# Editing an antibody Fv against a Corynebacterium N-acetyltransferase

The antibody covered a patch of helices and neighbouring strands on an N-acetyltransferase family protein from Corynebacterium, centred on the lysine-bearing end of one helix.

Target: MDGGALLSATIDAAREAGKHVLVAAIEGSNEGSIALHKKYGFQRVGLLPQVGAKNGRWLDMMLMQVILTDGQPPARPRA

Starting Fv: VH: QVQLVESGGGVVQPGRSLRLSCAASGFSVSDYDMHWVRQAPGKGLEWVALINAEIGKKYYSDSVKGRFTISRDNSKNTLYLQLKSLRPDDTAVYYCVGTEFLDGGGMVEHWGQGTLVTVSS VL: DIQMTQSPSSLSASIGDRVTITCRASRHIAKYVNWYQHKPGRAPKLLIYEASNLEAGVPSRFSGSGSGTDFTFTISSLQPEDFATYYCQQDDLYPYAFGGGTKVDIK

Modelled complex:
Amino acid sequence: MDGGALLSATIDAAREAGKHVLVAAIEGSNEGSIALHKKYGFQRVGLLPQVGAKNGRWLDMMLMQVILTDGQPPARPRA
Amino acid sequence: QVQLVESGGGVVQPGRSLRLSCAASGFSVSDYDMHWVRQAPGKGLEWVALINAEIGKKYYSDSVKGRFTISRDNSKNTLYLQLKSLRPDDTAVYYCVGTEFLDGGGMVEHWGQGTLVTVSS
Amino acid sequence: DIQMTQSPSSLSASIGDRVTITCRASRHIAKYVNWYQHKPGRAPKLLIYEASNLEAGVPSRFSGSGSGTDFTFTISSLQPEDFATYYCQQDDLYPYAFGGGTKVDIK
Repeated sequence: MDGGALLSATIDAAREAGKHVLVAAIEGSNEGSIALHKKYGFQRVGLLPQVGAKNGRWLDMMLMQVILTDGQPPARPRA
Repeated sequence: QVQLVESGGGVVQPGRSLRLSCAASGFSVSDYDMHWVRQAPGKGLEWVALINAEIGKKYYSDSVKGRFTISRDNSKNTLYLQLKSLRPDDTAVYYCVGTEFLDGGGMVEHWGQGTLVTVSS
Repeated sequence: DIQMTQSPSSLSASIGDRVTITCRASRHIAKYVNWYQHKPGRAPKLLIYEASNLEAGVPSRFSGSGSGTDFTFTISSLQPEDFATYYCQQDDLYPYAFGGGTKVDIK
């Protein structure tokens, strides 16, 4: 199963569960994952520099999101 | 061979509505991010609307949000733009655009020839 | 929304000249800028995507560079067929946006 099939399935599950937004946390040098999320409508919304480390190198976290609904906030707070 | 052919342009009065069509061949409109881009006389290019290939989500420029609706009909392989509450500053050539992001990187983009919408009393 | 500020708005150049056009984004857009060529009576043509990658079939005299907010488009040796209007465009954040364009005229 390729990464696109997994991401598509995750989006479908989130829609079925009624979620408004998905946020992905992606290691900042992972250009393949960033490109894949862009293809699926995610947008880059933040970069957290140096939040991890591996093999003596700092790792950044890229935050990407997609809004799944057409945007009206709930009329009443949910429990 | 990929081809995009726009139609439905014409002269309309302010406040009226119009529907533009873009017939696609050589690919499926469900496989590409499909856009509309316009150019008013003497002006630059303006991005108008997009429907995402993978999830079907629609996005609009602020200048048309609430008045224009992008849609696609996969059985007819056709992209649409419904233009409502037209204003003189909506006068433009409207281009249909298809964008594919390739596996492994890269981008392929195809443009139609454009269709002219003139909003004038 | 992201604004793309393109300069100059026009320039005059001779065949063989090096032409440089710049584009500045109102926020960081990484490498997500495209460059288009547009001639009257024709559809725009994608030349460069992701700041620096040439679209297939585009001559190597066209190049792009930059990352973040500042981007540059260069024609290394202007040819007769290169007289056109050029646009940058960001595709990092919806709504997408074009720069104002740069008309390249014969001197």

All structures and changes in binding were computed rather than measured. Numbering runs sequentially along each chain. Antibody residues are labelled heavy or light, and all others belong to the target. Each candidate was built from the best design so far, called the reference, and compared with it.

## Heavy N52H and heavy G104R

Under these edits, the predicted interface became stronger. Heavy H52 kept the asparagine's hydrogen bond to the K39 backbone, added another to the G41 backbone, and lay against Y40 and G41. Heavy R104 only grazed A35, where glycine had made no steady contact.

Nearby, heavy F101 settled against K38 and K39 and heavy I55 against R15, while heavy E54 left K39. The histidine looked the likelier contributor, but neither edit was tested alone. Both were carried forward.

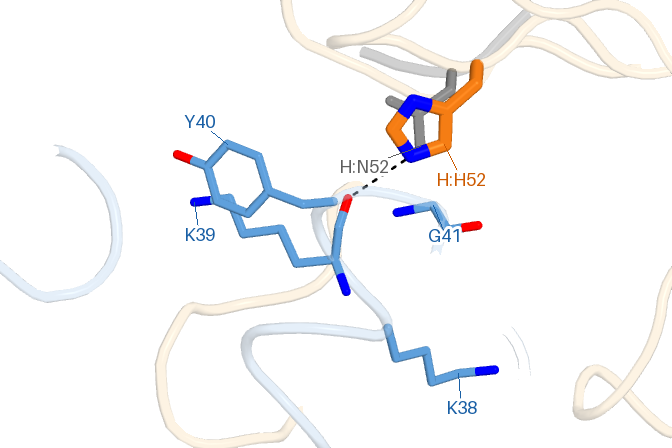
Heavy N52H beside target K38 to G41, with the old side chain gray, the new one orange and target residues blue. The close-ups each come from a single predicted structure, whose polar contacts are dashed; only those that persist from model to model count as bonds in the text.

## Heavy G105A and light D92R

For this candidate, predicted affinity declined sharply, and the reference stood. Heavy G105 had brushed A35 and light D92 had formed a salt bridge with R44, but the edited Fv could not be placed reliably. Repulsion between arginines was a plausible cause, although the alanine may have contributed.

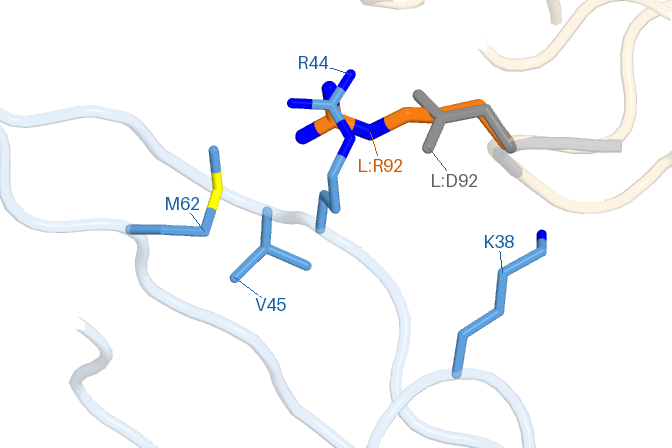
Light D92R, laid onto the earlier pose, with target K38, R44 and M62.

## Heavy H52D and heavy G56Y

Here the edits greatly lowered predicted binding and were dropped. No dependable pose emerged. Aspartate probably suited the backbone carbonyls at the helix end poorly, since it cannot normally donate a hydrogen bond. Tyrosine also added bulk where heavy G56 had just reached R15.

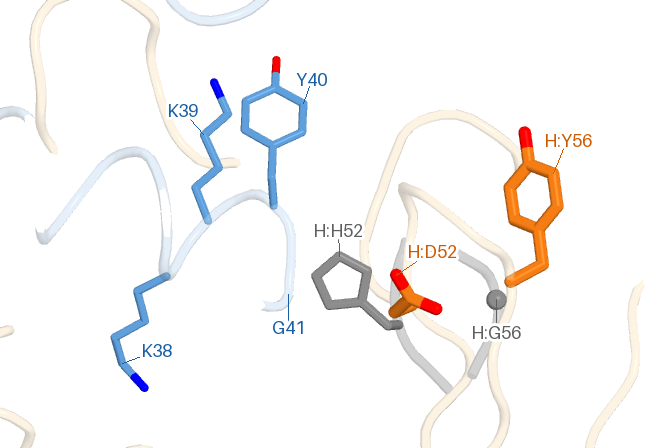
Heavy H52D and heavy G56Y with target K38 to G41.

## Heavy E54K

With this edit, the modelled interface grew stronger. The glutamate had simply rested against Y40. Lysine kept that contact, packed against and hydrogen-bonded to S8, and formed a salt bridge with D12. Offering a positive charge to that acidic residue apparently outweighed the loss of heavy I55 packing on R15. The candidate became the reference.

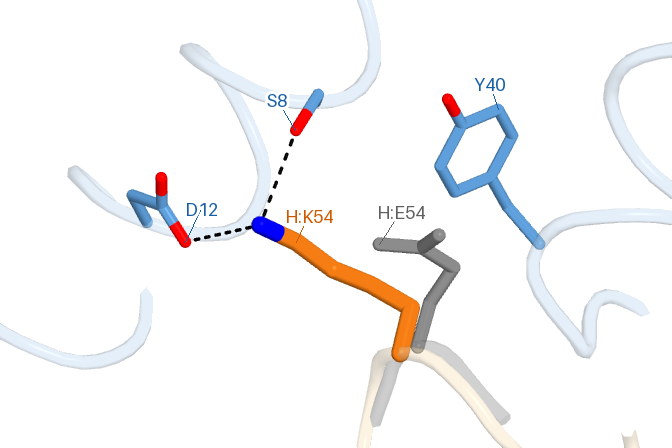
Heavy E54K with target S8, D12 and Y40.

## Light Y32L and light Y94M

Computed affinity fell steeply for this pair, which was discarded. Light Y32 had lain against K38, while light Y94 had held Q43 through packing and a backbone hydrogen bond. Flexible aliphatic side chains may have replaced the flat rings poorly, but there was no trustworthy pose to inspect.

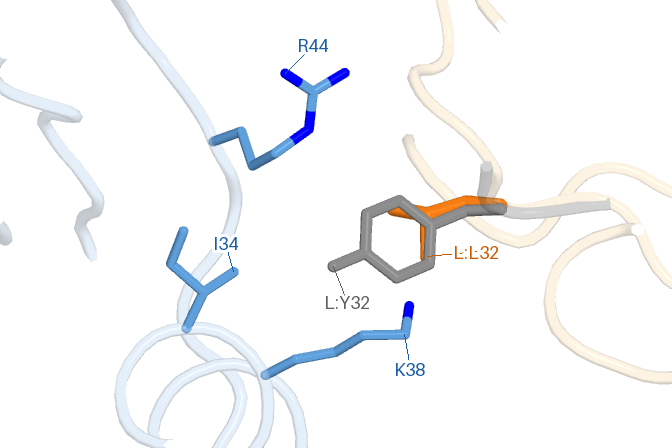
Light Y32L, laid onto the earlier pose, with target I34, K38 and R44.

## Heavy D103H

This edit lowered predicted binding severely and was not kept. The aspartate had formed a salt bridge with K39, packed against L36 and shared a main-chain hydrogen bond with it. Histidine held no steady contact, and heavy F101 came off K38. The carboxylate therefore seemed to anchor this loop to the helix.

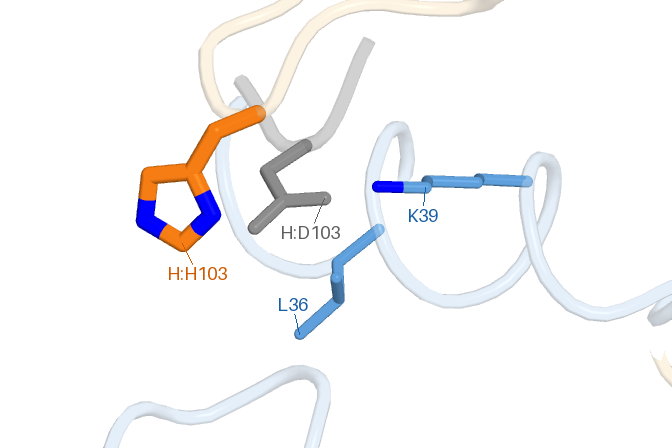
Heavy D103H with target L36 and K39.

## Heavy E100L and heavy V108T

Under these edits, the computed interface strengthened, and both entered the reference. Neither CDR-H3 position made steady contact with the target before or after, so the contacts did not explain the gain.

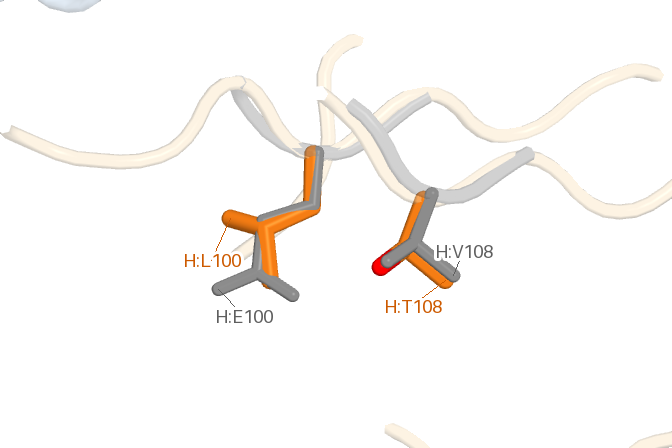
Heavy E100L and heavy V108T, with no target residue close enough to draw.

## Heavy I55P and light L93G

For this candidate, predicted affinity declined, leaving the reference unchanged. Heavy P55 still touched V66 and reached L68, but lost the backbone hydrogen bond to R15. Heavy H52 also lost its hydrogen bonds and its packing on Y40, suggesting that proline had distorted CDR-H2. Light G93 meanwhile gave up most of the leucine's contact with Q43.

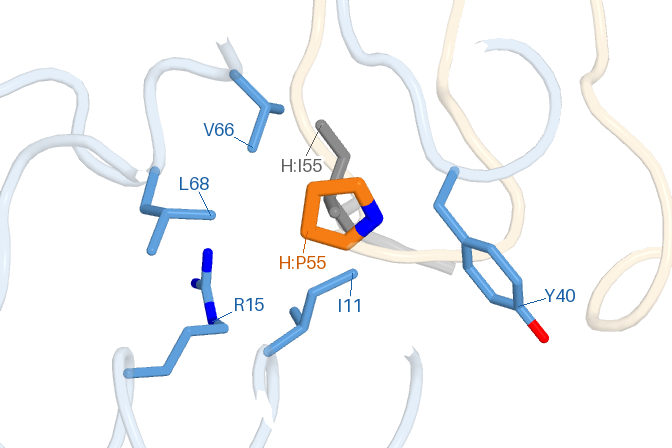
Heavy I55P with target R15, V66 and L68.

## Heavy F101Q and light D92Y

Here the edits cut modelled binding sharply and were rejected. Heavy Q101 lay against A35 instead of K38 and K39. Light Y92 exchanged the R44 salt bridge for packing on R44 and M62 and a hydrogen bond to the G46 backbone.

The pose shifted, pairing heavy D33 with K38 and giving heavy H52 new contacts, while heavy K54 lost S8 and D12. The new interactions apparently did not repay the losses.

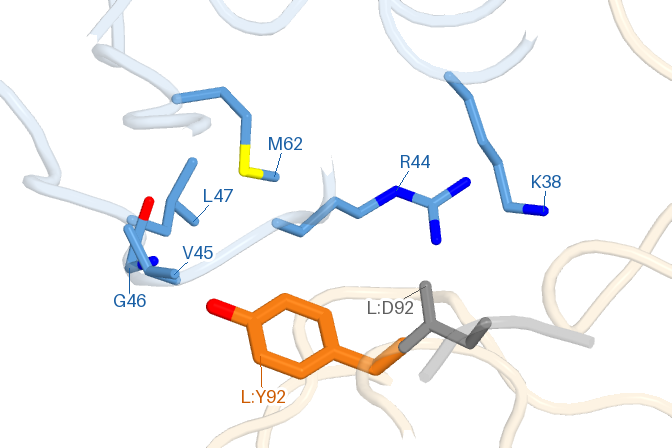
Light D92Y with target R44, G46 and M62.

## Heavy R104L and light Y94H

With this pair, the predicted interface became weaker, so the reference stayed. Heavy R104 had skimmed G32, S33 and A35, whereas leucine skimmed only A35. Light H94 kept the backbone hydrogen bond to Q43 but no longer packed against it. Either loss could have mattered.

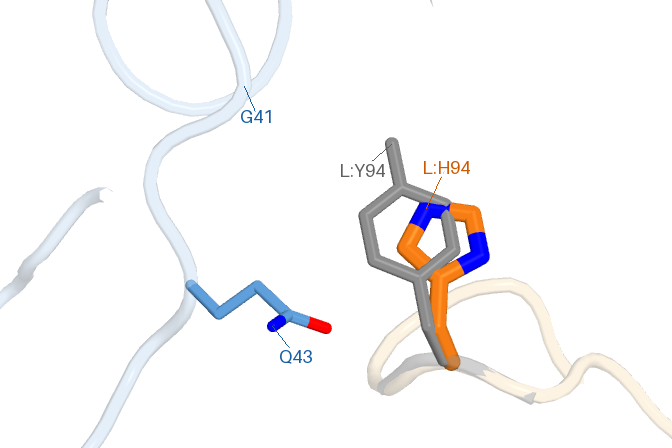
Light Y94H with target G41 and Q43.

## Heavy I55E and heavy D103L

Expected affinity dropped steeply for this candidate, and it was set aside. Its pose was uncertain. Leucine could not form the K39 salt bridge, consistent with the earlier histidine result, and glutamate put a charge where heavy I55 had met hydrophobic V66.

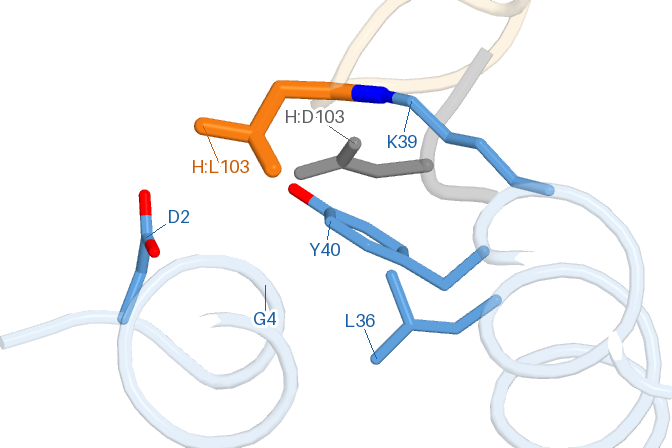
Heavy D103L with target L36, K39 and Y40.

## Light Y32T and light Y94F

These edits greatly reduced predicted binding and were not retained. Light F94 preserved the tyrosine's contacts with Q43. Light T32, however, scarcely reached K38, and neighbouring light K31 lost its salt bridge with E31. That pointed toward the threonine without isolating it.

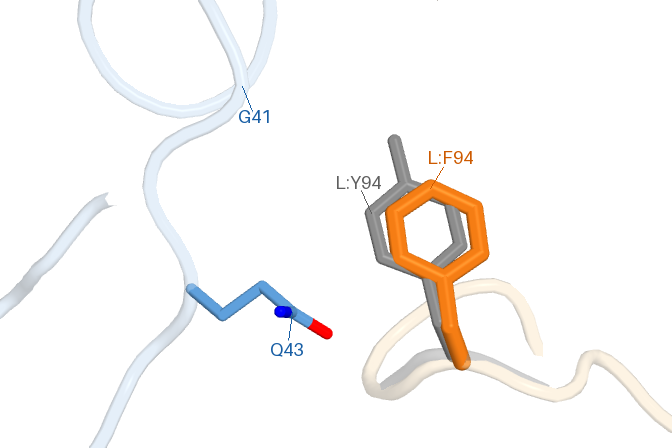
Light Y94F with target G41 and Q43.

## Heavy I55V and light I29R

Under these edits, the modelled interface became far weaker, and the reference held. Heavy V55 kept the R15 and V66 contacts and added L68. Light I29 had grazed R44, but arginine made no steady contact, and light H28 lost its backbone hydrogen bond to R44. A disturbed CDR-L1 seemed the likelier cause.

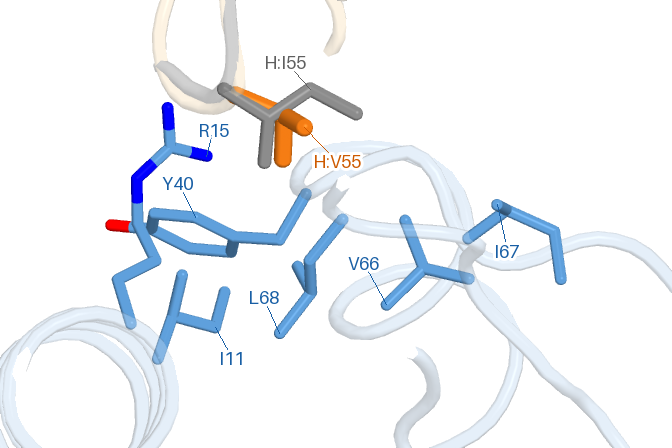
Heavy I55V with target R15, V66 and L68.

## Heavy F101V and light D91H

For this pair, computed affinity declined sharply, and neither edit was kept. Heavy V101 only brushed K39, where phenylalanine had covered both lysines. Light H91 retained the backbone hydrogen bond to K38 but lost the salt bridge. Heavy K54 again let go of S8 and D12, suggesting that the disruption spread across the interface.

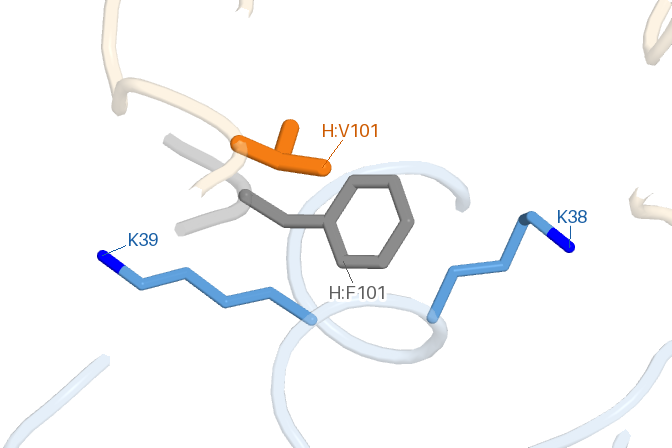
Heavy F101V with target K38 and K39.

## Heavy F101Q and light Y32W

Here the edits lowered predicted binding and were dropped. Light W32 stayed against K38 and added A35, while heavy Q101 kept K39 but lost K38. Glutamine probably covered the lysines' aliphatic stems less well than phenylalanine, though the tryptophan's own effect remained unknown.

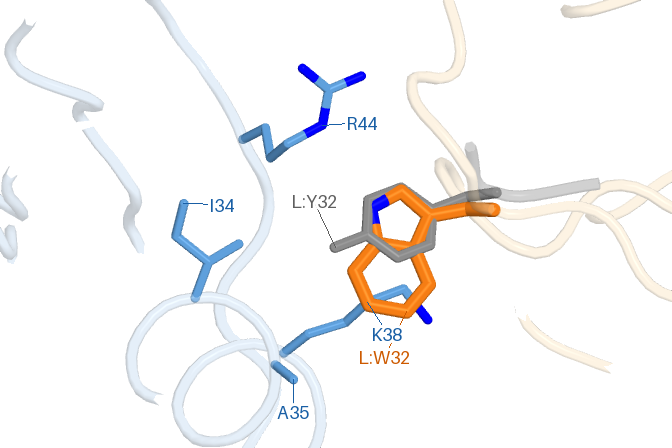
Light Y32W with target A35, K38 and R44.

## Light L93M

With this edit, the predicted interface became neither stronger nor weaker. Methionine made only glancing contact with Q43, where leucine had packed against it, so that packing seemed to matter little. The reference kept its leucine.

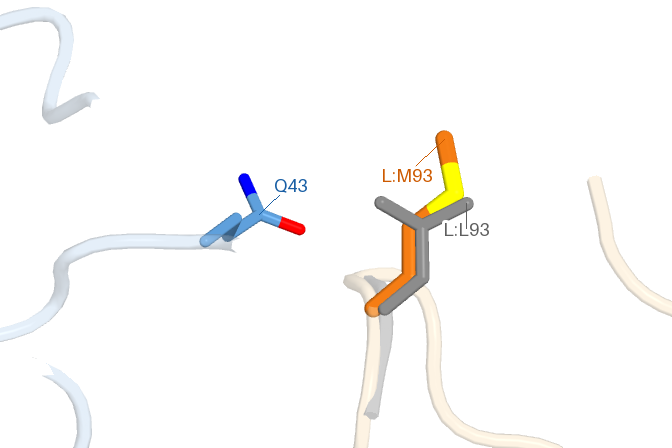
Light L93M with target Q43.

## The final design and what the target favored

The best design carried heavy N52H, E54K, E100L, G104R and V108T, with the light chain unchanged. It was predicted to bind far better than the start, with a confidently modelled interface.

Final Fv: VH: QVQLVESGGGVVQPGRSLRLSCAASGFSVSDYDMHWVRQAPGKGLEWVALIHAKIGKKYYSDSVKGRFTISRDNSKNTLYLQLKSLRPDDTAVYYCVGTLFLDRGGMTEHWGQGTLVTVSS VL: DIQMTQSPSSLSASIGDRVTITCRASRHIAKYVNWYQHKPGRAPKLLIYEASNLEAGVPSRFSGSGSGTDFTFTISSLQPEDFATYYCQQDDLYPYAFGGGTKVDIK

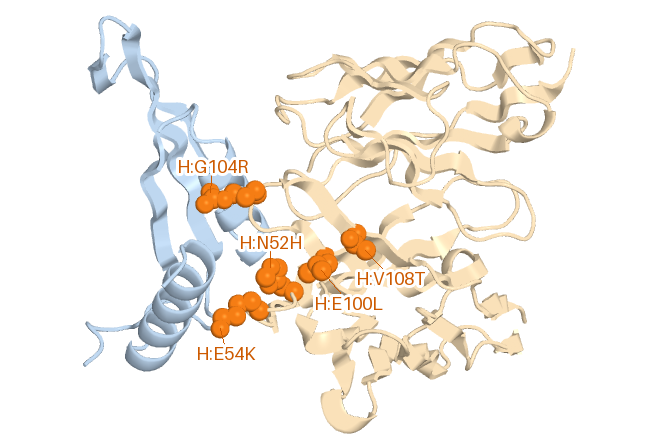
The final complex, with the target pale blue, the binder pale orange and side chains that differ from the start as orange spheres.

The predictions favored charges matched to each part of the surface. Single edits gave the clearest evidence, supporting lysine at heavy 54 facing D12 and aspartate at heavy 103 facing K39. Paired edits suggested keeping acids at light 91 and 92, opposite K38 and R44.

Also on paired evidence, they favored a hydrogen-bonding histidine at heavy 52 by the helix end, and aromatic rings at heavy 101, light 32 and light 94 against K38, K39 and Q43. Heavy 55 appeared to suit a hydrophobic residue that preserved its backbone bond to R15, whereas light 93 tolerated methionine. They disfavored candidates that removed those acids, shrank those rings, or put proline at heavy 55 or arginine at light 29.